Nanobody substitutions against a bacterial DUF3791 protein

The target is a bacterial DUF3791 domain-containing protein, and the sequence used may be a single domain of it.

Target sequence: MNIDTVDFITYCIGNLSRKLNLCPKEVYHRLKSSGILSGYIIPSYDVLHTFGKDYLVEDLIDYMKEKGVIG

Starting nanobody (VHH): QVQLVESGGGMVQPGGSLRLSCAASGFTGKVLYLSWVRRAPGKGPEWVSVILQRSGGTSYADSVEGRFTISRDNAKNTLYLQMNSLKPEDTALYYCARLSEDPGGETSLYWGQGTQVTVSS

The site is mostly helical. One part is largely nonpolar, formed by target Y40, V47, F51, Y55 and Y63. Beside it runs an acidic stretch, target E58, D59, D62 and E66, followed by target K67. The starting nanobody meets this surface with all three CDR loops and its framework residue W47.

Nothing here is measured in a lab: both the structures and the effects of substitutions are computed predictions. Numbering is sequential along each chain and follows no antibody scheme. Residues belong to the binder unless marked as the target's.

1. E101V changes a CDR3 glutamate that lies against target Y63, hydrogen-bonds to it and forms a salt bridge with target K67, while sitting near the like charge of target E66. The mutant is tried on the starting design; predicted binding drops. Valine only grazes target Y63, and S55 loses its contact with target D59. The lost polar bonds probably outweigh any relief from charge repulsion. The start remains the working design.

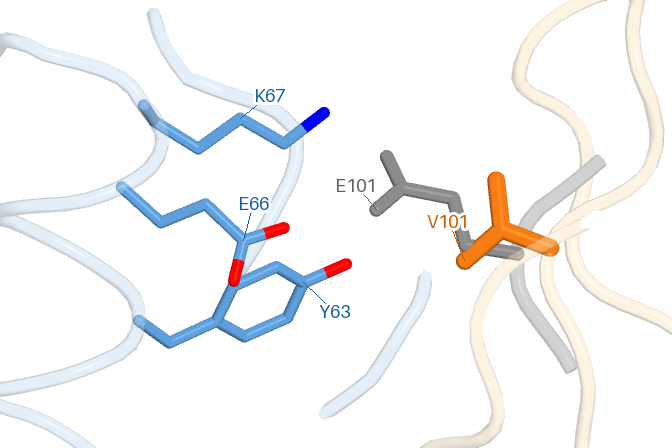
E101V beside target Y63, E66 and K67, with the old side chain gray, the new one orange and target residues blue. Throughout, dashed lines are the polar contacts of just the one model drawn; the discussion ignores those that don't recur across predictions.

2. G57F changes a CDR2 glycine that only skims target F51 and Y55. Grafting it onto the working design improves its modelled grip. The new ring rests against target F51, Y55 and E58, apparently covering surface that glycine leaves open. Elsewhere, Y33 gains a hydrogen bond to target S44 and W47 meets target T50, while S55 loses its packing against target E58 and D59. G57F is carried forward.

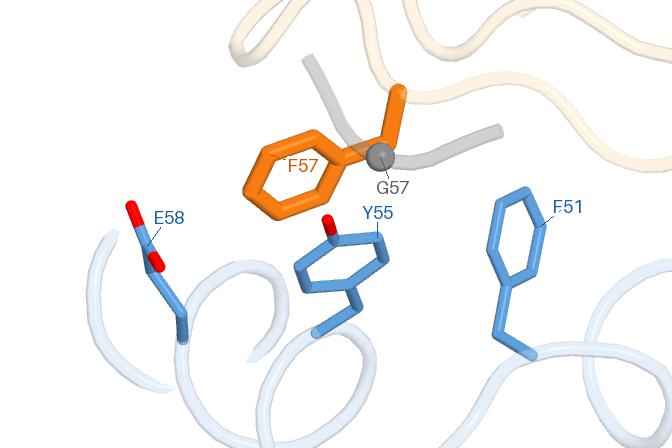
G57F with target F51, Y55 and E58.

3. R54L+F57I changes two CDR2 residues: R54 touches target D62 and pairs with target E66, and F57 covers target F51, Y55 and E58. When both substitutions are introduced, the complex is predicted to be much weaker. No reliable placement of the nanobody emerges, so there are no new contacts to read. Losing either the charge or the ring could matter, and this mutant cannot separate them. Neither substitution is kept.

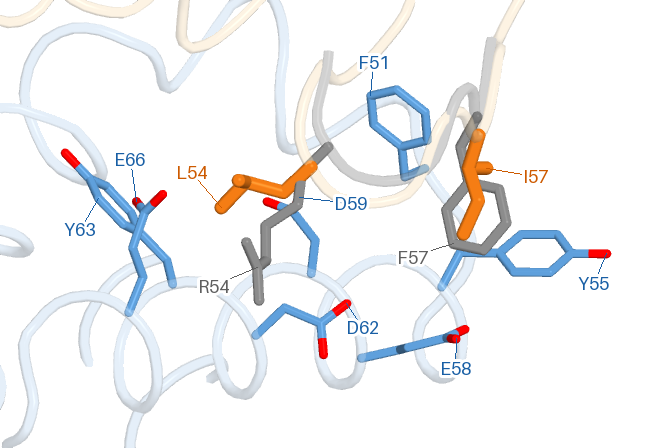
R54L+F57I among target F51, Y55, E58, D62 and E66.

4. L34M+F57G changes a CDR1 leucine with no lasting target contact and removes the ring that lies on target F51, Y55 and E58. The pair is tried; computed binding falls. M34 also makes no lasting contact, and G57 scarcely reaches the target, though S55 regains target E58 and D59. This mirrors mutant 2, making the missing ring the likely cause, although an effect of L34M is not excluded. The working design stands.

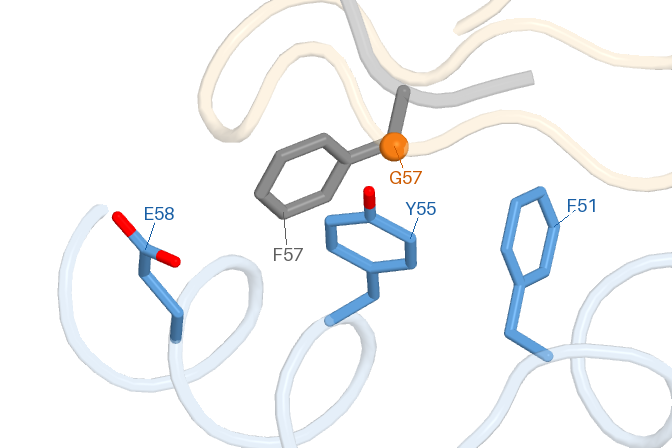
F57G with target F51, Y55 and E58.

5. L99F enlarges a CDR3 leucine that sits against target Y40. Grafting it onto the working design greatly loosens its predicted grip. Phenylalanine keeps target Y40 and also reaches target P43, while E101 no longer lies against target Y63. In this setting the larger ring may shift CDR3 at its neighbour's expense, so an added contact need not be a gain. L99 stays.

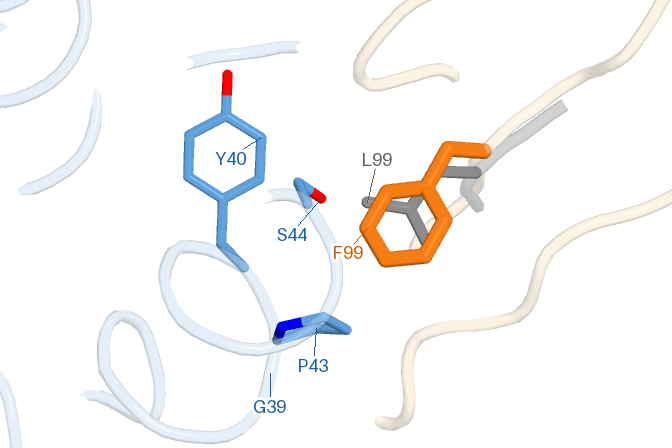
L99F near target G39, Y40, P43 and S44.

6. K30H+R54Y replaces a CDR1 lysine and a CDR2 arginine that both form salt bridges with target E66; R54 also touches target D62. When the pair is introduced, the modelled complex is far weaker, and its arrangement is too uncertain to interpret. Tyrosine is uncharged and histidine mostly so at neutral pH, which suggests a poorer match to the acidic stretch. Neither substitution can be blamed alone, and both are dropped.

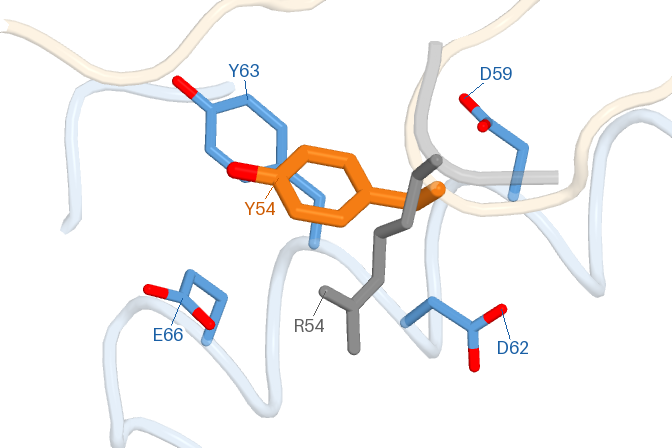
R54Y facing target D59, D62, Y63 and E66.

7. G105E changes a CDR3 glycine in glancing contact with target K67. It is tried; binding drops in the prediction. The glutamate finds no stable partner, even with that lysine nearby, and E101 loses its packing against target Y63. The loop may need glycine's flexibility, or may tolerate more negative charge poorly near an acidic surface. G105 stays.

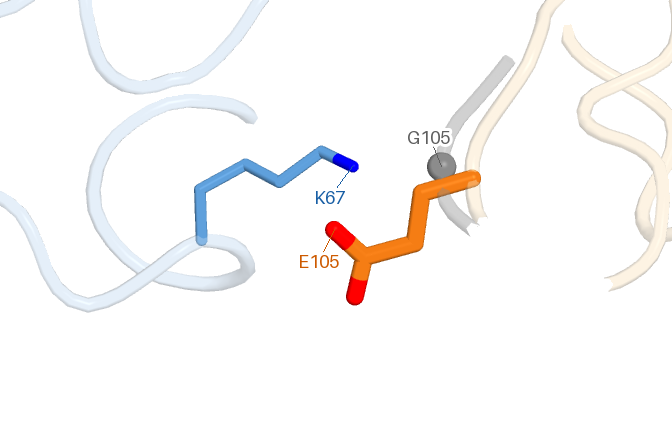
G105E and target K67.

8. S55R changes a CDR2 serine that now only brushes target D59. Grafting it onto the working design improves its predicted hold. Arginine lies along target E58 and forms salt bridges with target E58 and D62. Its length and positive charge probably let it engage carboxylates beyond serine's reach. The working design now carries G57F+S55R.

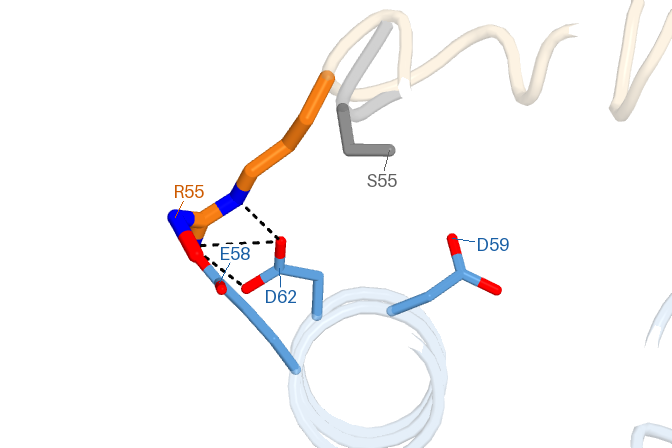
S55R with target E58, D59 and D62.

9. K30R+L99F changes the lysine paired with target E66 and the leucine resting on target Y40. When these are introduced, the computed complex is weaker. R30 keeps the salt bridge but comes near the positive charge of target K67, and F99 again touches target Y40 and P43. E101 is no longer close to target E66. The resemblance to mutant 5 points toward the ring, though repulsion at R30 could contribute. The pair is set aside.

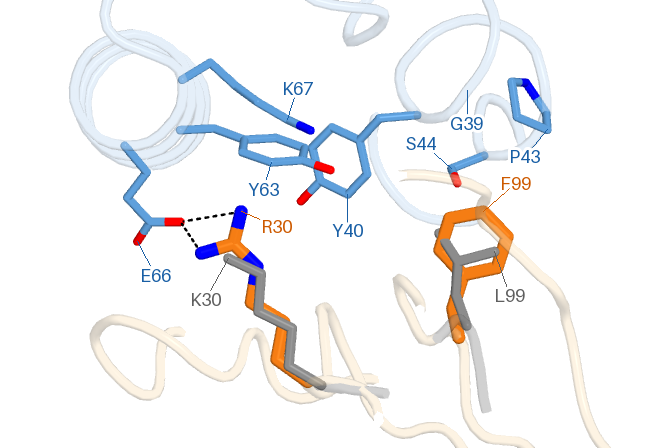
K30R+L99F among target Y40, P43, Y63, E66 and K67.

10. T58I changes a CDR2 threonine at the fringe of target F51. It is tried; predicted binding holds about steady. Isoleucine makes the same faint contact, so the extra hydrophobicity seems to find little to bury. The working design keeps T58.

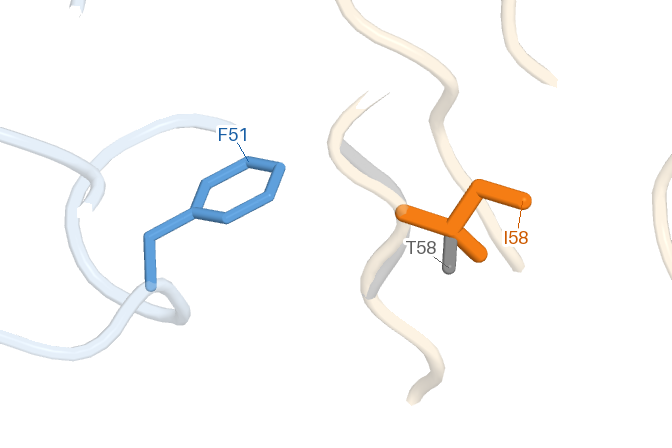
T58I beside target F51.

11. Y33T+T58N changes that same threonine along with a CDR1 tyrosine that spans target Y40, S44 and V47 and hydrogen-bonds to the serine. Grafting the pair onto the working design sharply loosens its modelled grip. T33 hardly reaches target Y40, and N58 remains marginal at target F51, though W47 gains contact with target V47. Loss of the tyrosine's broad footprint is the likelier cause, but it is not tested alone. Both substitutions are dropped.

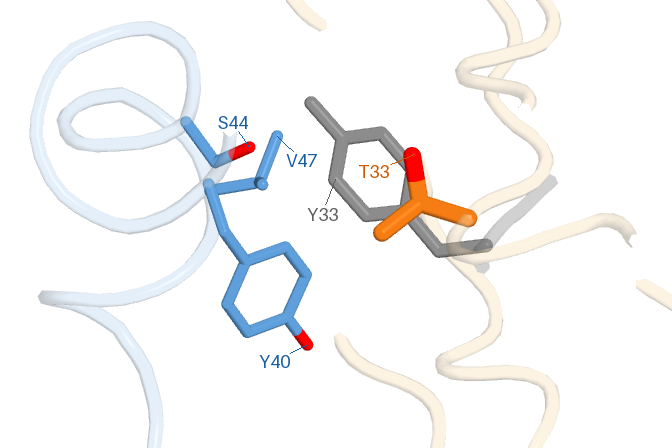
Y33T with target Y40, S44 and V47.

12. K30R, now alone, changes the lysine that pairs with target E66. When it is introduced, the predicted complex is essentially no different. Arginine forms the same salt bridge, so either positive side chain appears to serve. This also makes L99F the likelier source of the loss in mutant 9. K30 stays.

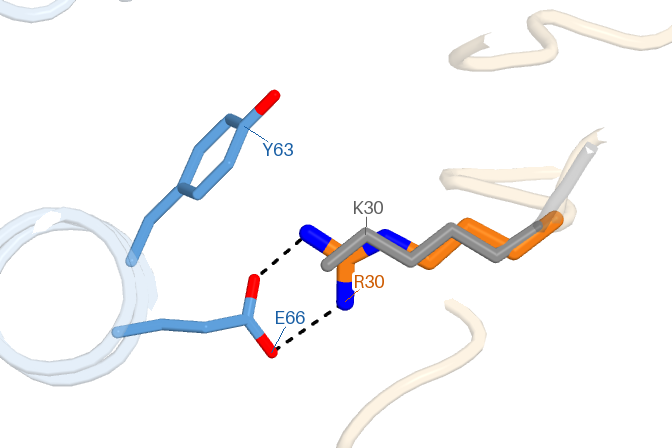
K30R near target Y63 and E66.

13. L52N changes a CDR2 leucine nestled against target F51 and D59. It is tried; modelled binding falls steeply, and the nanobody no longer settles into a trustworthy position. Asparagine is close to leucine in size but polar, so the likely cost is the loss of nonpolar packing against target F51. L52 stays.

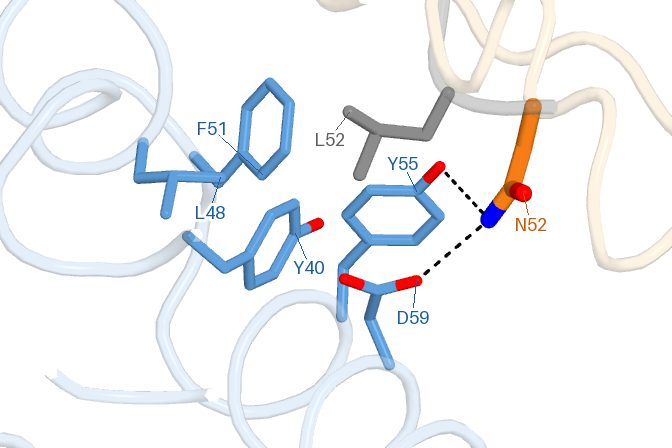
L52N among target Y40, L48, F51, Y55 and D59.

14. T107G changes a CDR3 threonine that sits on target G39 and hydrogen-bonds to its backbone. Grafting it onto the working design loosens its computed grip. Glycine keeps only a trace of that contact, and S59 loses its hydrogen bond to the backbone of target T50. New hydrogen bonds join the G105 backbone to target K67 and E106 to target S38, and K30 settles against target E66. These gains apparently do not replace the threonine's anchoring, and T107 stays.

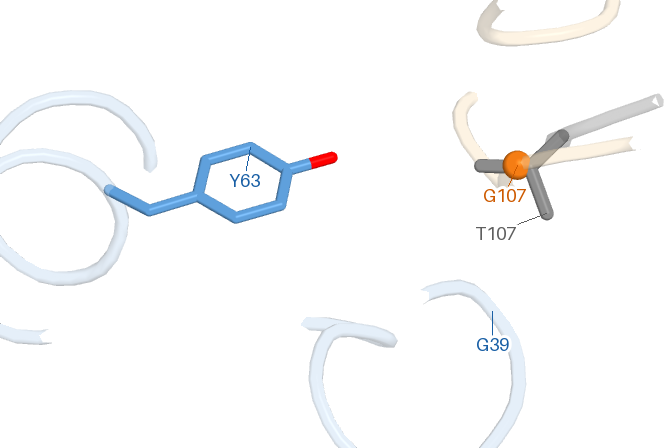
T107G with target G39 and Y63.

15. T58I+L99F changes the threonine bordering target F51 and the leucine against target Y40. When both are introduced, the predicted complex is tighter. I58 still only skims target F51, while F99 rests on target Y40 without the contact to target P43 seen in mutants 5 and 9. The ring may be seated better, but the contacts do not explain how I58 would bring that about. With T58I neutral alone and L99F unfavorable in its earlier settings, the gain is credited to the combination. Both join the working design.

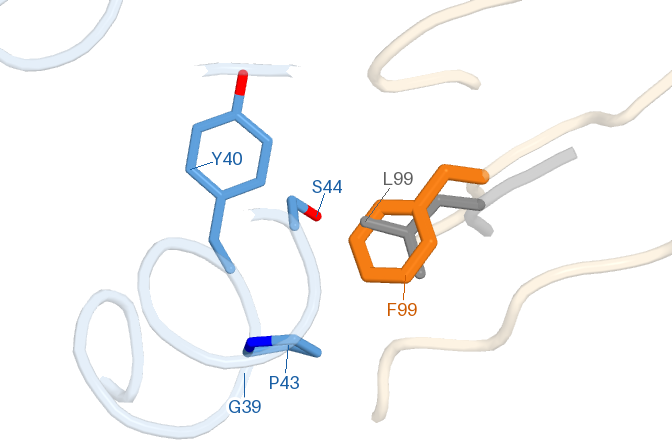
L99F beside target G39, Y40, P43 and S44.

16. V31A trims a CDR1 valine that has no persistent contact with the target. It is tried; predicted binding rises. Alanine has no such contact either, so the interface offers no direct explanation. An indirect effect on how the loop presents K30, L32 and Y33 is possible. V31A is carried forward.

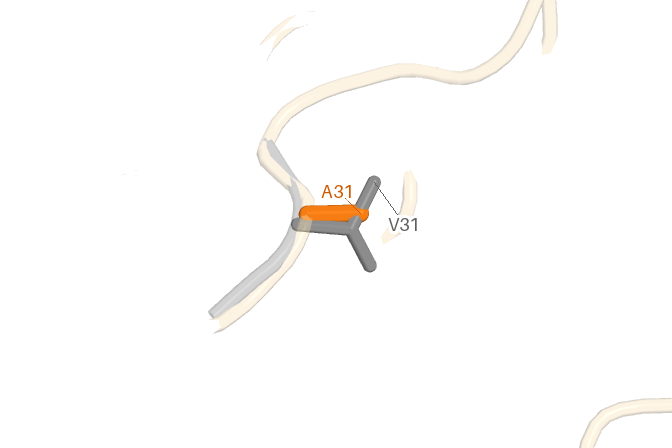
V31A, with no target residue close enough to be drawn.

17. L52G removes the leucine side chain that meets target F51 and D59. Grafting it onto the working design greatly loosens its expected grip, and no dependable bound arrangement is found. Glycine probably leaves a gap and makes CDR2 more mobile. Together with L52N, this suggests that the position needs both bulk and nonpolar character. L52 stays.

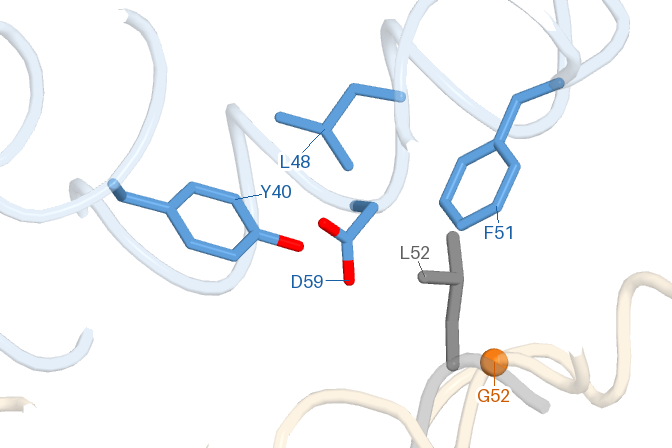
L52G among target Y40, L48, F51 and D59.

The best design overall is mutant 16, which carries V31A+S55R+G57F+T58I+L99F. It is predicted to bind far better than the start, and its interface is modelled with confidence.

Final sequence: QVQLVESGGGMVQPGGSLRLSCAASGFTGKALYLSWVRRAPGKGPEWVSVILQRRGFISYADSVEGRFTISRDNAKNTLYLQMNSLKPEDTALYYCARFSEDPGGETSLYWGQGTQVTVSS

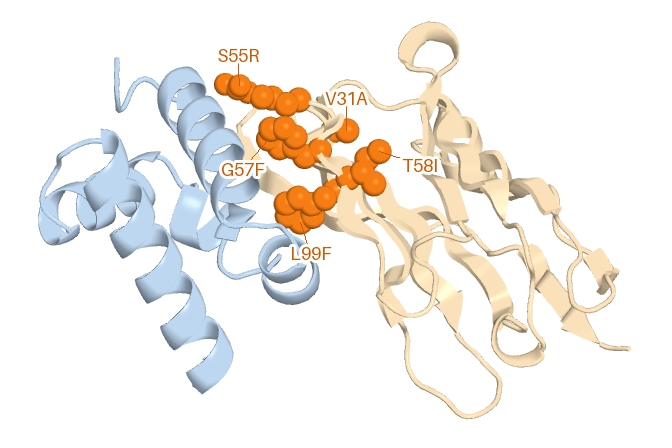
The whole final complex, with the target pale blue, the binder pale orange and side chains that differ from the start as orange spheres.

The predictions favor a binder that covers the nonpolar part of the site with substantial hydrophobic side chains. V50, L52 and F57 gather around target F51, while L32, Y33 and F99 meet target Y40. The clearest evidence is for leucine at 52 and for phenylalanine over glycine at 57; tyrosine at 33 is supported by a double mutant.

Along the acidic stretch they favor long, positive side chains: R55 for target E58 and D62, R54 for target D59 and E66, and lysine or arginine at 30 for target E66. Polar anchors complete the interface, with E101 bonding to target Y63 and K67, T107 to the backbone of target G39, and the untested S59 to target T50. Alanine at 31 is favored for reasons the contacts do not show, and phenylalanine at 99 only alongside isoleucine at 58.

The predictions argue against a polar or missing side chain at 52, removal of the anchors at 101 and 107, and glutamate at 105. Less certainly, because the substitutions come in pairs, they also argue against shrinking Y33 or taking the positive charge from positions 30 and 54.